Designing a minibinder against a transglycosylase SLT domain-containing protein

The target is a transglycosylase SLT domain-containing protein, or one domain of it, and the binder is a 93-residue minibinder.

Target sequence: MRTTLKLFLPIIIALSITFTSTAQPKGSFISEEAQEICVKYGEEYDICPELFMAMIEKESSGRPDVESGGCKGLMQISDRWHKDRMERLGVTDIYSVDGNIHVGADYLSELFEKYCDVGIALMVYHGEKNATTKTELSDYADWILTRSAELERMNGK

Starting binder: MSFKEKLDAVKAKAGEPDFPKNLKRFVRERTQDILMNIENYSEEEANEVFDLLKELLKELDPDSDLQLFLKTATKQQERMYKKKDRAYKRRLQ

The site is largely helical, with nonpolar target residues such as C48, F112, C116 and V118 lying among the acidic D46, D117, D142 and E152. The binder meets it with helices 2 and 4. All structures and binding changes here are computed predictions, not experimental observations. Each round makes replacements in the working design, the best binder so far.

Round 1. Q: Binder R28, in helix 2, forms a salt bridge with target D117 and rests against L137. Would you expect R28→I to loosen the binder's hold? A: Yes, the predicted hold loosens greatly, and the starting binder remains the working design. No reliable pose emerges. Isoleucine cannot form the salt bridge, which may matter in this arrangement of the helices.

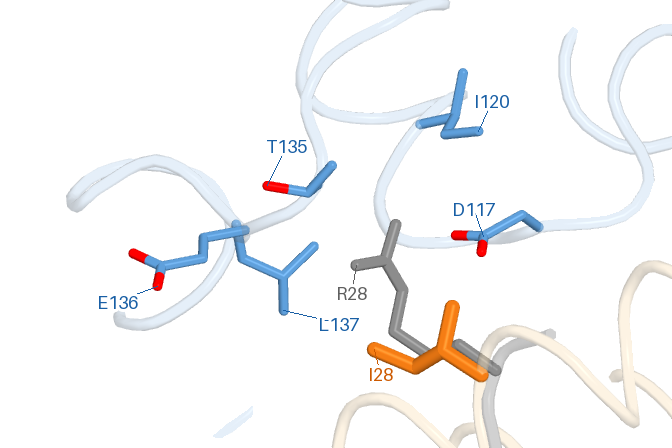
R28→I overlaid on the earlier pose near target D117 and L137, with the old side chain gray, the new one orange and target residues blue. Only one of the repeated predictions is pictured each time, with dashes for its possible hydrogen bonds; only those that persist from model to model count as bonds in the text.

Round 2. Q: Binder L35, in helix 2, touches target C116, while D65, in helix 4, lies against L145 and T146, near the like-charged D142. What's the verdict on L35→F with D65→H? A: Unfavorable: predicted binding is far weaker, and both are dropped. The variant cannot be placed with confidence. Either ring might crowd the interface, but their effects cannot be separated.

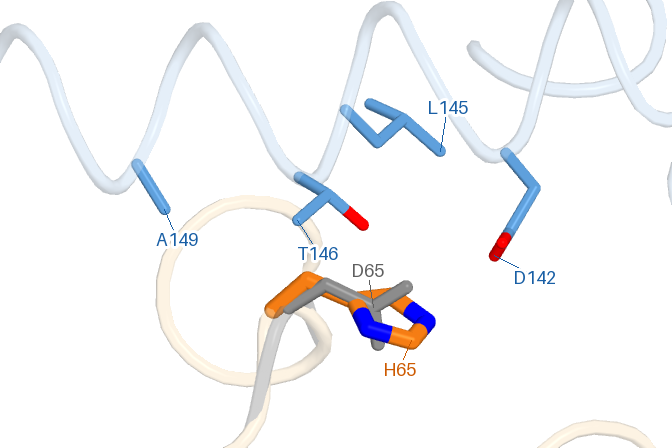
D65→H overlaid on the earlier pose near target D142, L145 and T146.

Round 3. Q: Binder T72, in helix 4, contacts target F112 and V118. If the working design acquires T72→M, which way would binding move? A: Sharply upward, the model predicts, and this becomes the working design. M72 keeps those contacts and reaches target I47 and C48, while binder M36 picks up Y115. The longer, flexible side chain probably fills nonpolar space that threonine leaves empty.

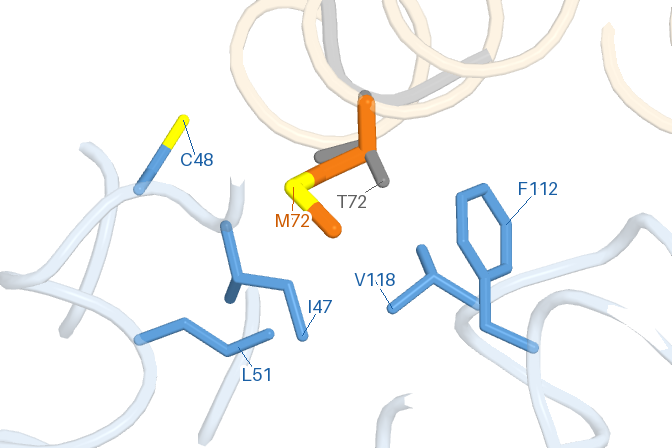
T72→M among target I47, C48, L51, F112 and V118.

Round 4. Q: Binder L35 sits against target C116. Would L35→V leave the binder binding any differently? A: Yes, it is predicted to bind far more weakly, so L35 stays. V35 still touches C116, but binder M36 loses target Y115 and M72 loses V118. Valine is shorter, branches near the backbone and suits helices less well, so it may unsettle the neighboring packing.

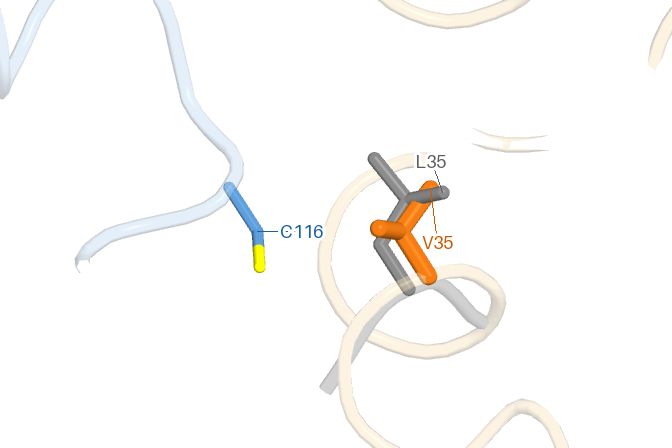
L35→V beside target C116.

Round 5. Q: In helix 4, binder L68 touches target C48, L51, S148 and E152, while A87 has no lasting contact. How would you characterise the impact of L68→F with A87→K on the bound state? A: The modelled bound state is stabilised, and both are carried forward. F68 adds target L145 and A149 to leucine's contacts, binder Q76 gains E113, and K87 stays clear of the target. A ring filling the pocket more fully is a plausible cause, though neither replacement is tested alone.

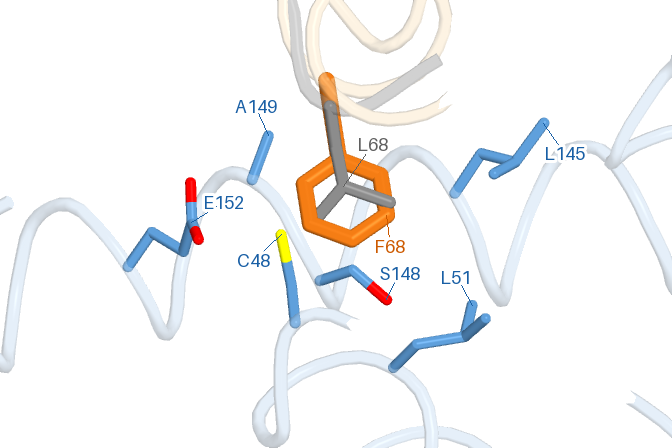
L68→F among target C48, L51, L145, S148, A149 and E152.

Round 6. Q: Binder K21, in helix 2, forms a salt bridge with target E136, and F69, in helix 4, leans on D117 and V118. Would the variant with K21→R and F69→Y bind less well? A: Yes, far less well by prediction, and it is discarded. R21 lets go of E136. Y69 keeps its packing and hydrogen-bonds to D117, but binder R28 loses its bridge to D117, and Q32 trades Y115 and C116 for D117. Gains such as a bridge from binder K83 to target E113 apparently cannot offset the disturbance to helix 2, which either replacement could cause.

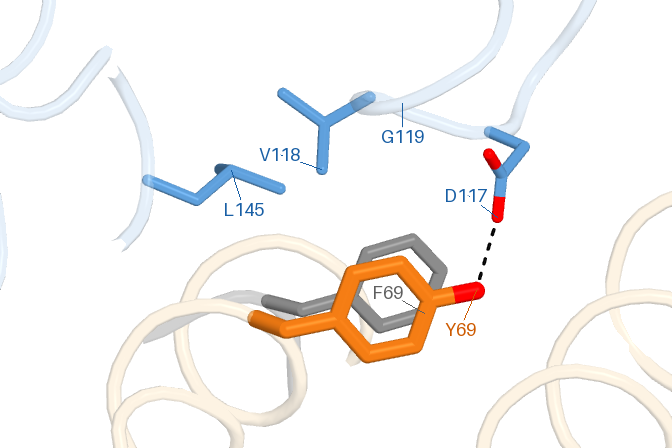
F69→Y near target D117, V118, G119 and L145.

Round 7. Q: Binder D63, in a loop, only grazes target R153. Would you expect D63→S to loosen the hold? A: No, the predicted hold is essentially unchanged, and D63 stays. Serine makes no lasting contact, and so marginal a touch probably offers little to lose.

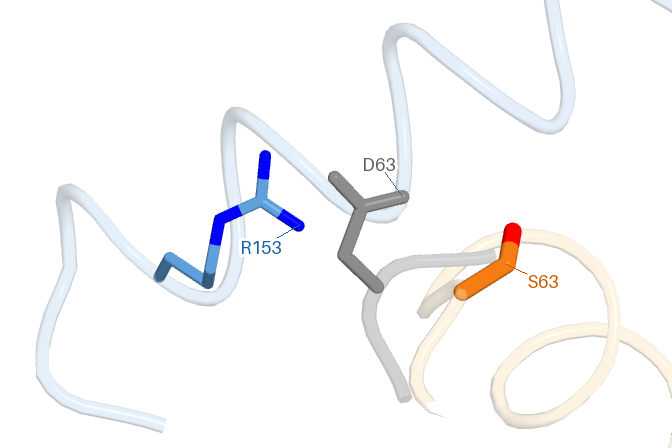
D63→S near target R153.

Round 8. Q: Binder F68 occupies the pocket between target C48 and A149, and K71, in helix 4, touches C48 and bridges to E152. What's the verdict on F68→I with K71→H? A: Unfavorable: computed binding is much weaker, and neither is kept. I68 misses C48 and L51, and H71 keeps only C48. Binder K75, Q76 and R79 also lose contacts. Poorer pocket filling and the missing salt bridge may both contribute.

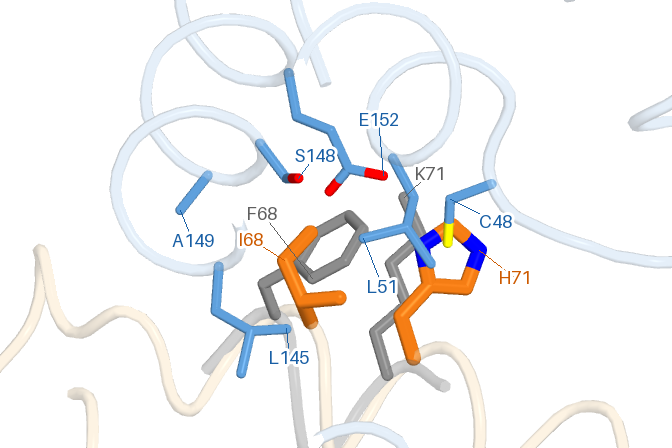
F68→I and K71→H near target C48, L51, A149 and E152.

Round 9. Q: Binder K75, in helix 4, touches target C48 and forms a salt bridge with D46. With K75→R, which way would binding move? A: Probably nowhere; the prediction stays about flat, and K75 remains. R75 keeps C48 but loses D46, and binder Q76 leaves E113. This bridge seems to contribute little, perhaps because water competes for charged surface groups.

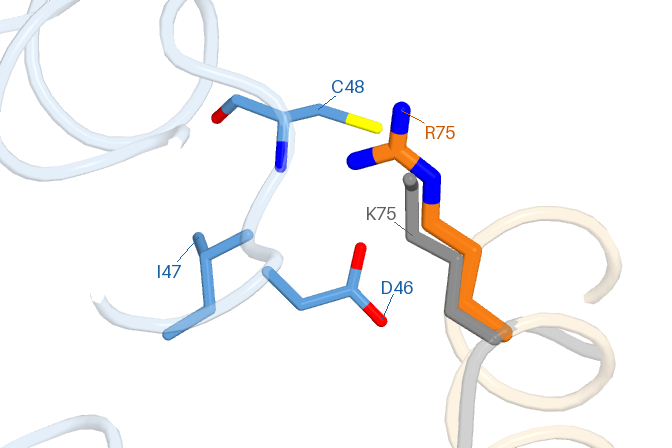
K75→R beside target D46, I47 and C48.

Round 10. Q: Binder F68 sits in its pocket by target L51 and L145, while A73, also in helix 4, just brushes F112. Would F68→Y with A73→L change binding? A: Yes, predicted binding is far weaker, and the pair is dropped. No dependable pose is found. Burying a hydroxyl could be costly, as could extra bulk at 73, but the cause is unresolved.

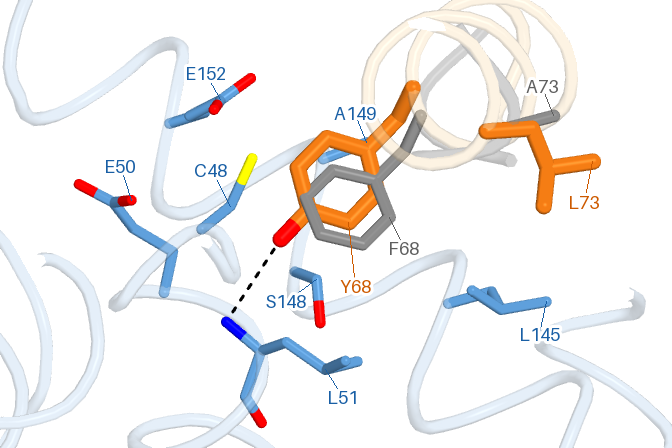
F68→Y and A73→L near target C48, E50, L51, L145 and E152.

Round 11. Q: In helix 2, binder K24 bridges to target D142, and Q32 touches C116 and hydrogen-bonds to the Y115 backbone. How would K24→H with Q32→E affect the bound state? A: It is strongly destabilised in the model, and the working design stands. The pose is too uncertain to read. Histidine is mostly uncharged, and glutamate swaps a hydrogen-bond donor for a negative charge near target D117, so either could hurt.

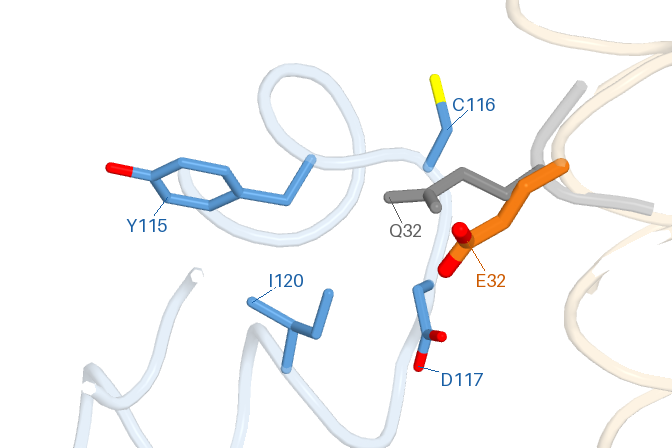
Q32→E overlaid on the earlier pose near target Y115, C116 and D117.

Round 12. Q: Binder R25, in helix 2, skims target T135, and F68 spans the pocket from C48 to A149. Would the variant with R25→I and F68→I bind less well? A: Yes, it is predicted to bind less well and is set aside. I25 settles against T135, but I68 again misses C48 and L51, and binder K75, Q76 and R79 lose contacts. The repeated pattern suggests isoleucine fits this pocket poorly, although it is never tried alone.

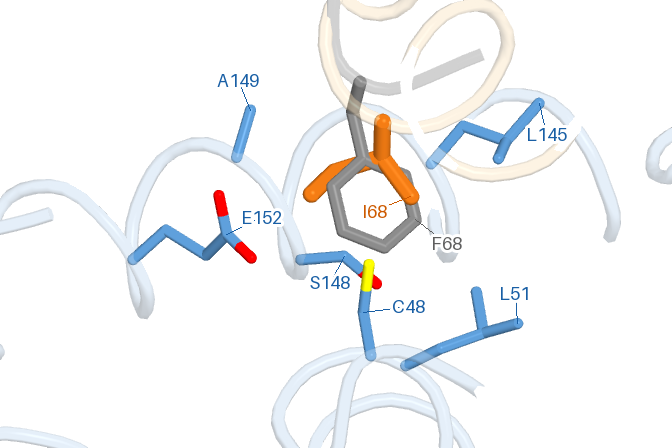
F68→I among target C48, L51, L145, S148, A149 and E152.

Round 13. Q: Binder Q67, in helix 4, has no persistent target contact. Would you expect Q67→Y to loosen the hold? A: No, the predicted hold tightens, giving a new working design. Y67 only brushes target R153, but the pose shifts. R153 gains a hydrogen bond from the binder's P62 backbone and a salt bridge with D63. Binder D65 leaves L145 and the like-charged D142, and R28 loses a hydrogen bond to T135. M72 now occupies the pocket that held F68. The benefit presumably comes from this rearrangement, which tyrosine's own contact does not explain.

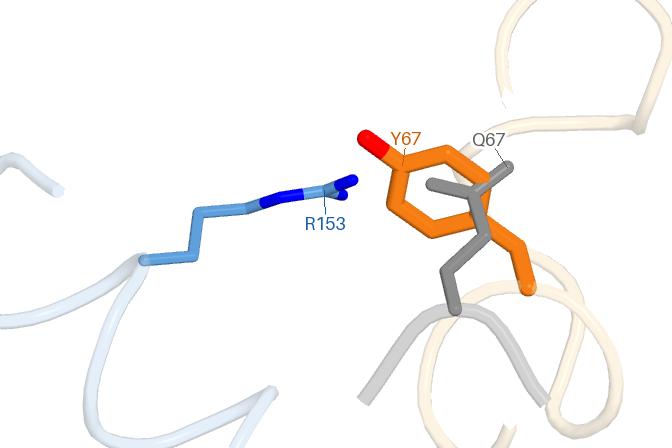
Q67→Y near target R153, with the old binder overlaid on the new pose.

Round 14. Q: Binder F68 now lies against target T146, A149, E150 and R153. What's the verdict on F68→R? A: Indifferent: no real change is predicted, and F68 stays. R68 keeps T146 and A149 but approaches the like-charged R153, and binder K71 loses its bridge to E152. Outside the pocket, position 68 seems more tolerant, perhaps because arginine's long stem supplies enough packing.

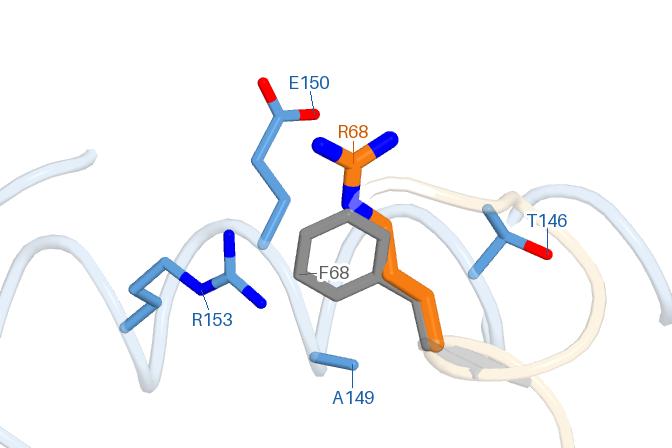
F68→R near target T146, A149, E150 and R153.

Round 15. Q: Binder L35 touches target C116, and D63 now bridges to R153. With L35→K and D63→S, which way would binding move? A: Probably nowhere, according to the model, and neither is adopted. K35 still packs against C116 and hydrogen-bonds to its backbone, while S63 only grazes R153. Binder Q77 loses its hydrogen bond to C116, and K83 its bridge to E113. Lysine may supply reach that valine lacks, though gains and losses could be cancelling.

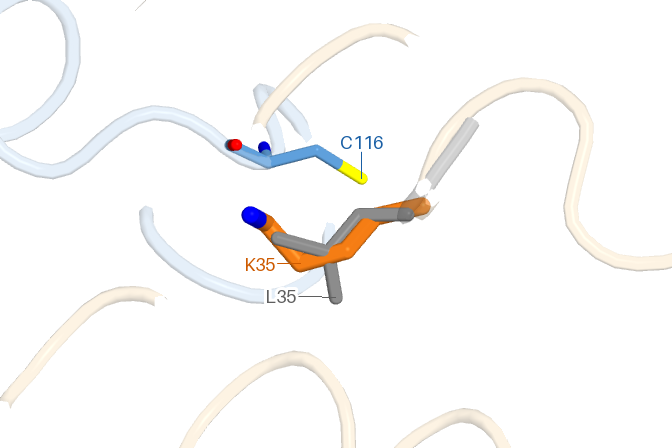
L35→K beside target C116.

Round 16. Q: Binder R79, in helix 4, now rests on target C48. Would R79→K change binding? A: No, predicted binding is essentially the same, and R79 remains. K79 touches C48 too, suggesting that this contact does not need arginine's particular head group.

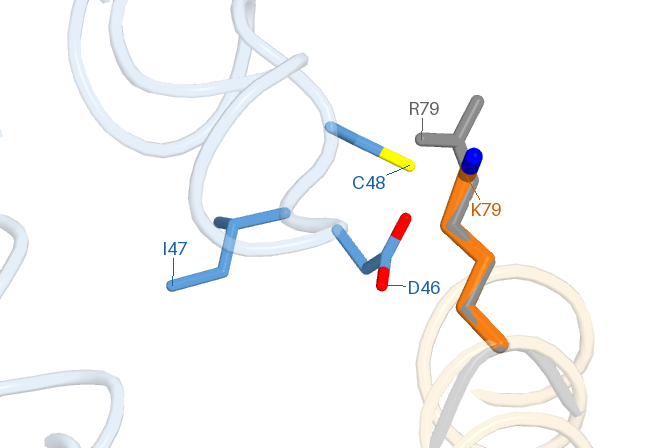
R79→K near target D46, I47 and C48.

Round 17. Q: Binder R28 bridges to target D117 and touches L137, while R79 contacts C48. How would R28→E with R79→V affect the bound state? A: The modelled bound state is about unaltered, and the working design stands. E28 sits against the like-charged D117, and V79 touches D46. Binder K83 switches its bridge from E113 to D46, which R86 releases. The contacts do not explain why charge reversal is tolerated when R28→I is not, though the pose has changed since then and a second replacement is present.

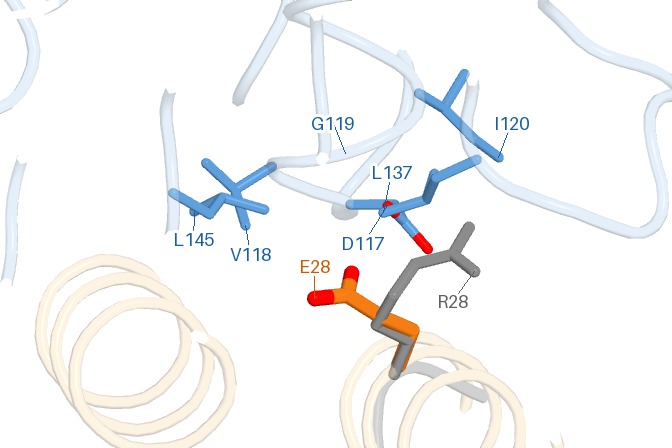
R28→E near target D117, V118, L137 and L145.

The best design is that of round 13, carrying Q67→Y, L68→F, T72→M and A87→K. It is predicted to bind far better than the starting binder, with a confidently modelled interface.

Final binder: MSFKEKLDAVKAKAGEPDFPKNLKRFVRERTQDILMNIENYSEEEANEVFDLLKELLKELDPDSDLYFFLKMATKQQERMYKKKDRKYKRRLQ

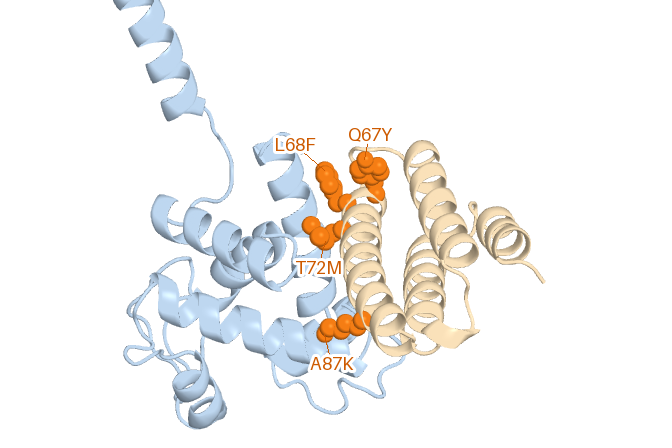
The whole final complex, with the target pale blue, the binder pale orange and side chains that differ from the start as orange spheres.

For this target, the predictions favor a long nonpolar side chain at binder position 72, where methionine ends up in the pocket lined by target C48, L51, L145 and A149. They also favor tyrosine at 67, apparently through the pose it brings. Phenylalanine suits 68 in both poses, although arginine serves about as well after the shift. In the final model, binder F69 covers target L137 and L145, M80 covers F112 and C116, and Q76 and Q77 hydrogen-bond to the target backbone.

On helix 2, the predictions favor reach at 35, from leucine or perhaps lysine, and retaining K21, K24 and Q32, though these three are only changed in pairs of replacements. Positive binder side chains complement the acidic surface, but individual salt bridges can be expendable, and positions 63, 75 and 79 tolerate the changes tried.

The clearest things to avoid, both predicted in the earlier pose, are isoleucine at 28 and valine at 35. Isoleucine or tyrosine at 68 while it occupies the pocket, and tyrosine at 69, are also suspect, on the weaker evidence of paired replacements.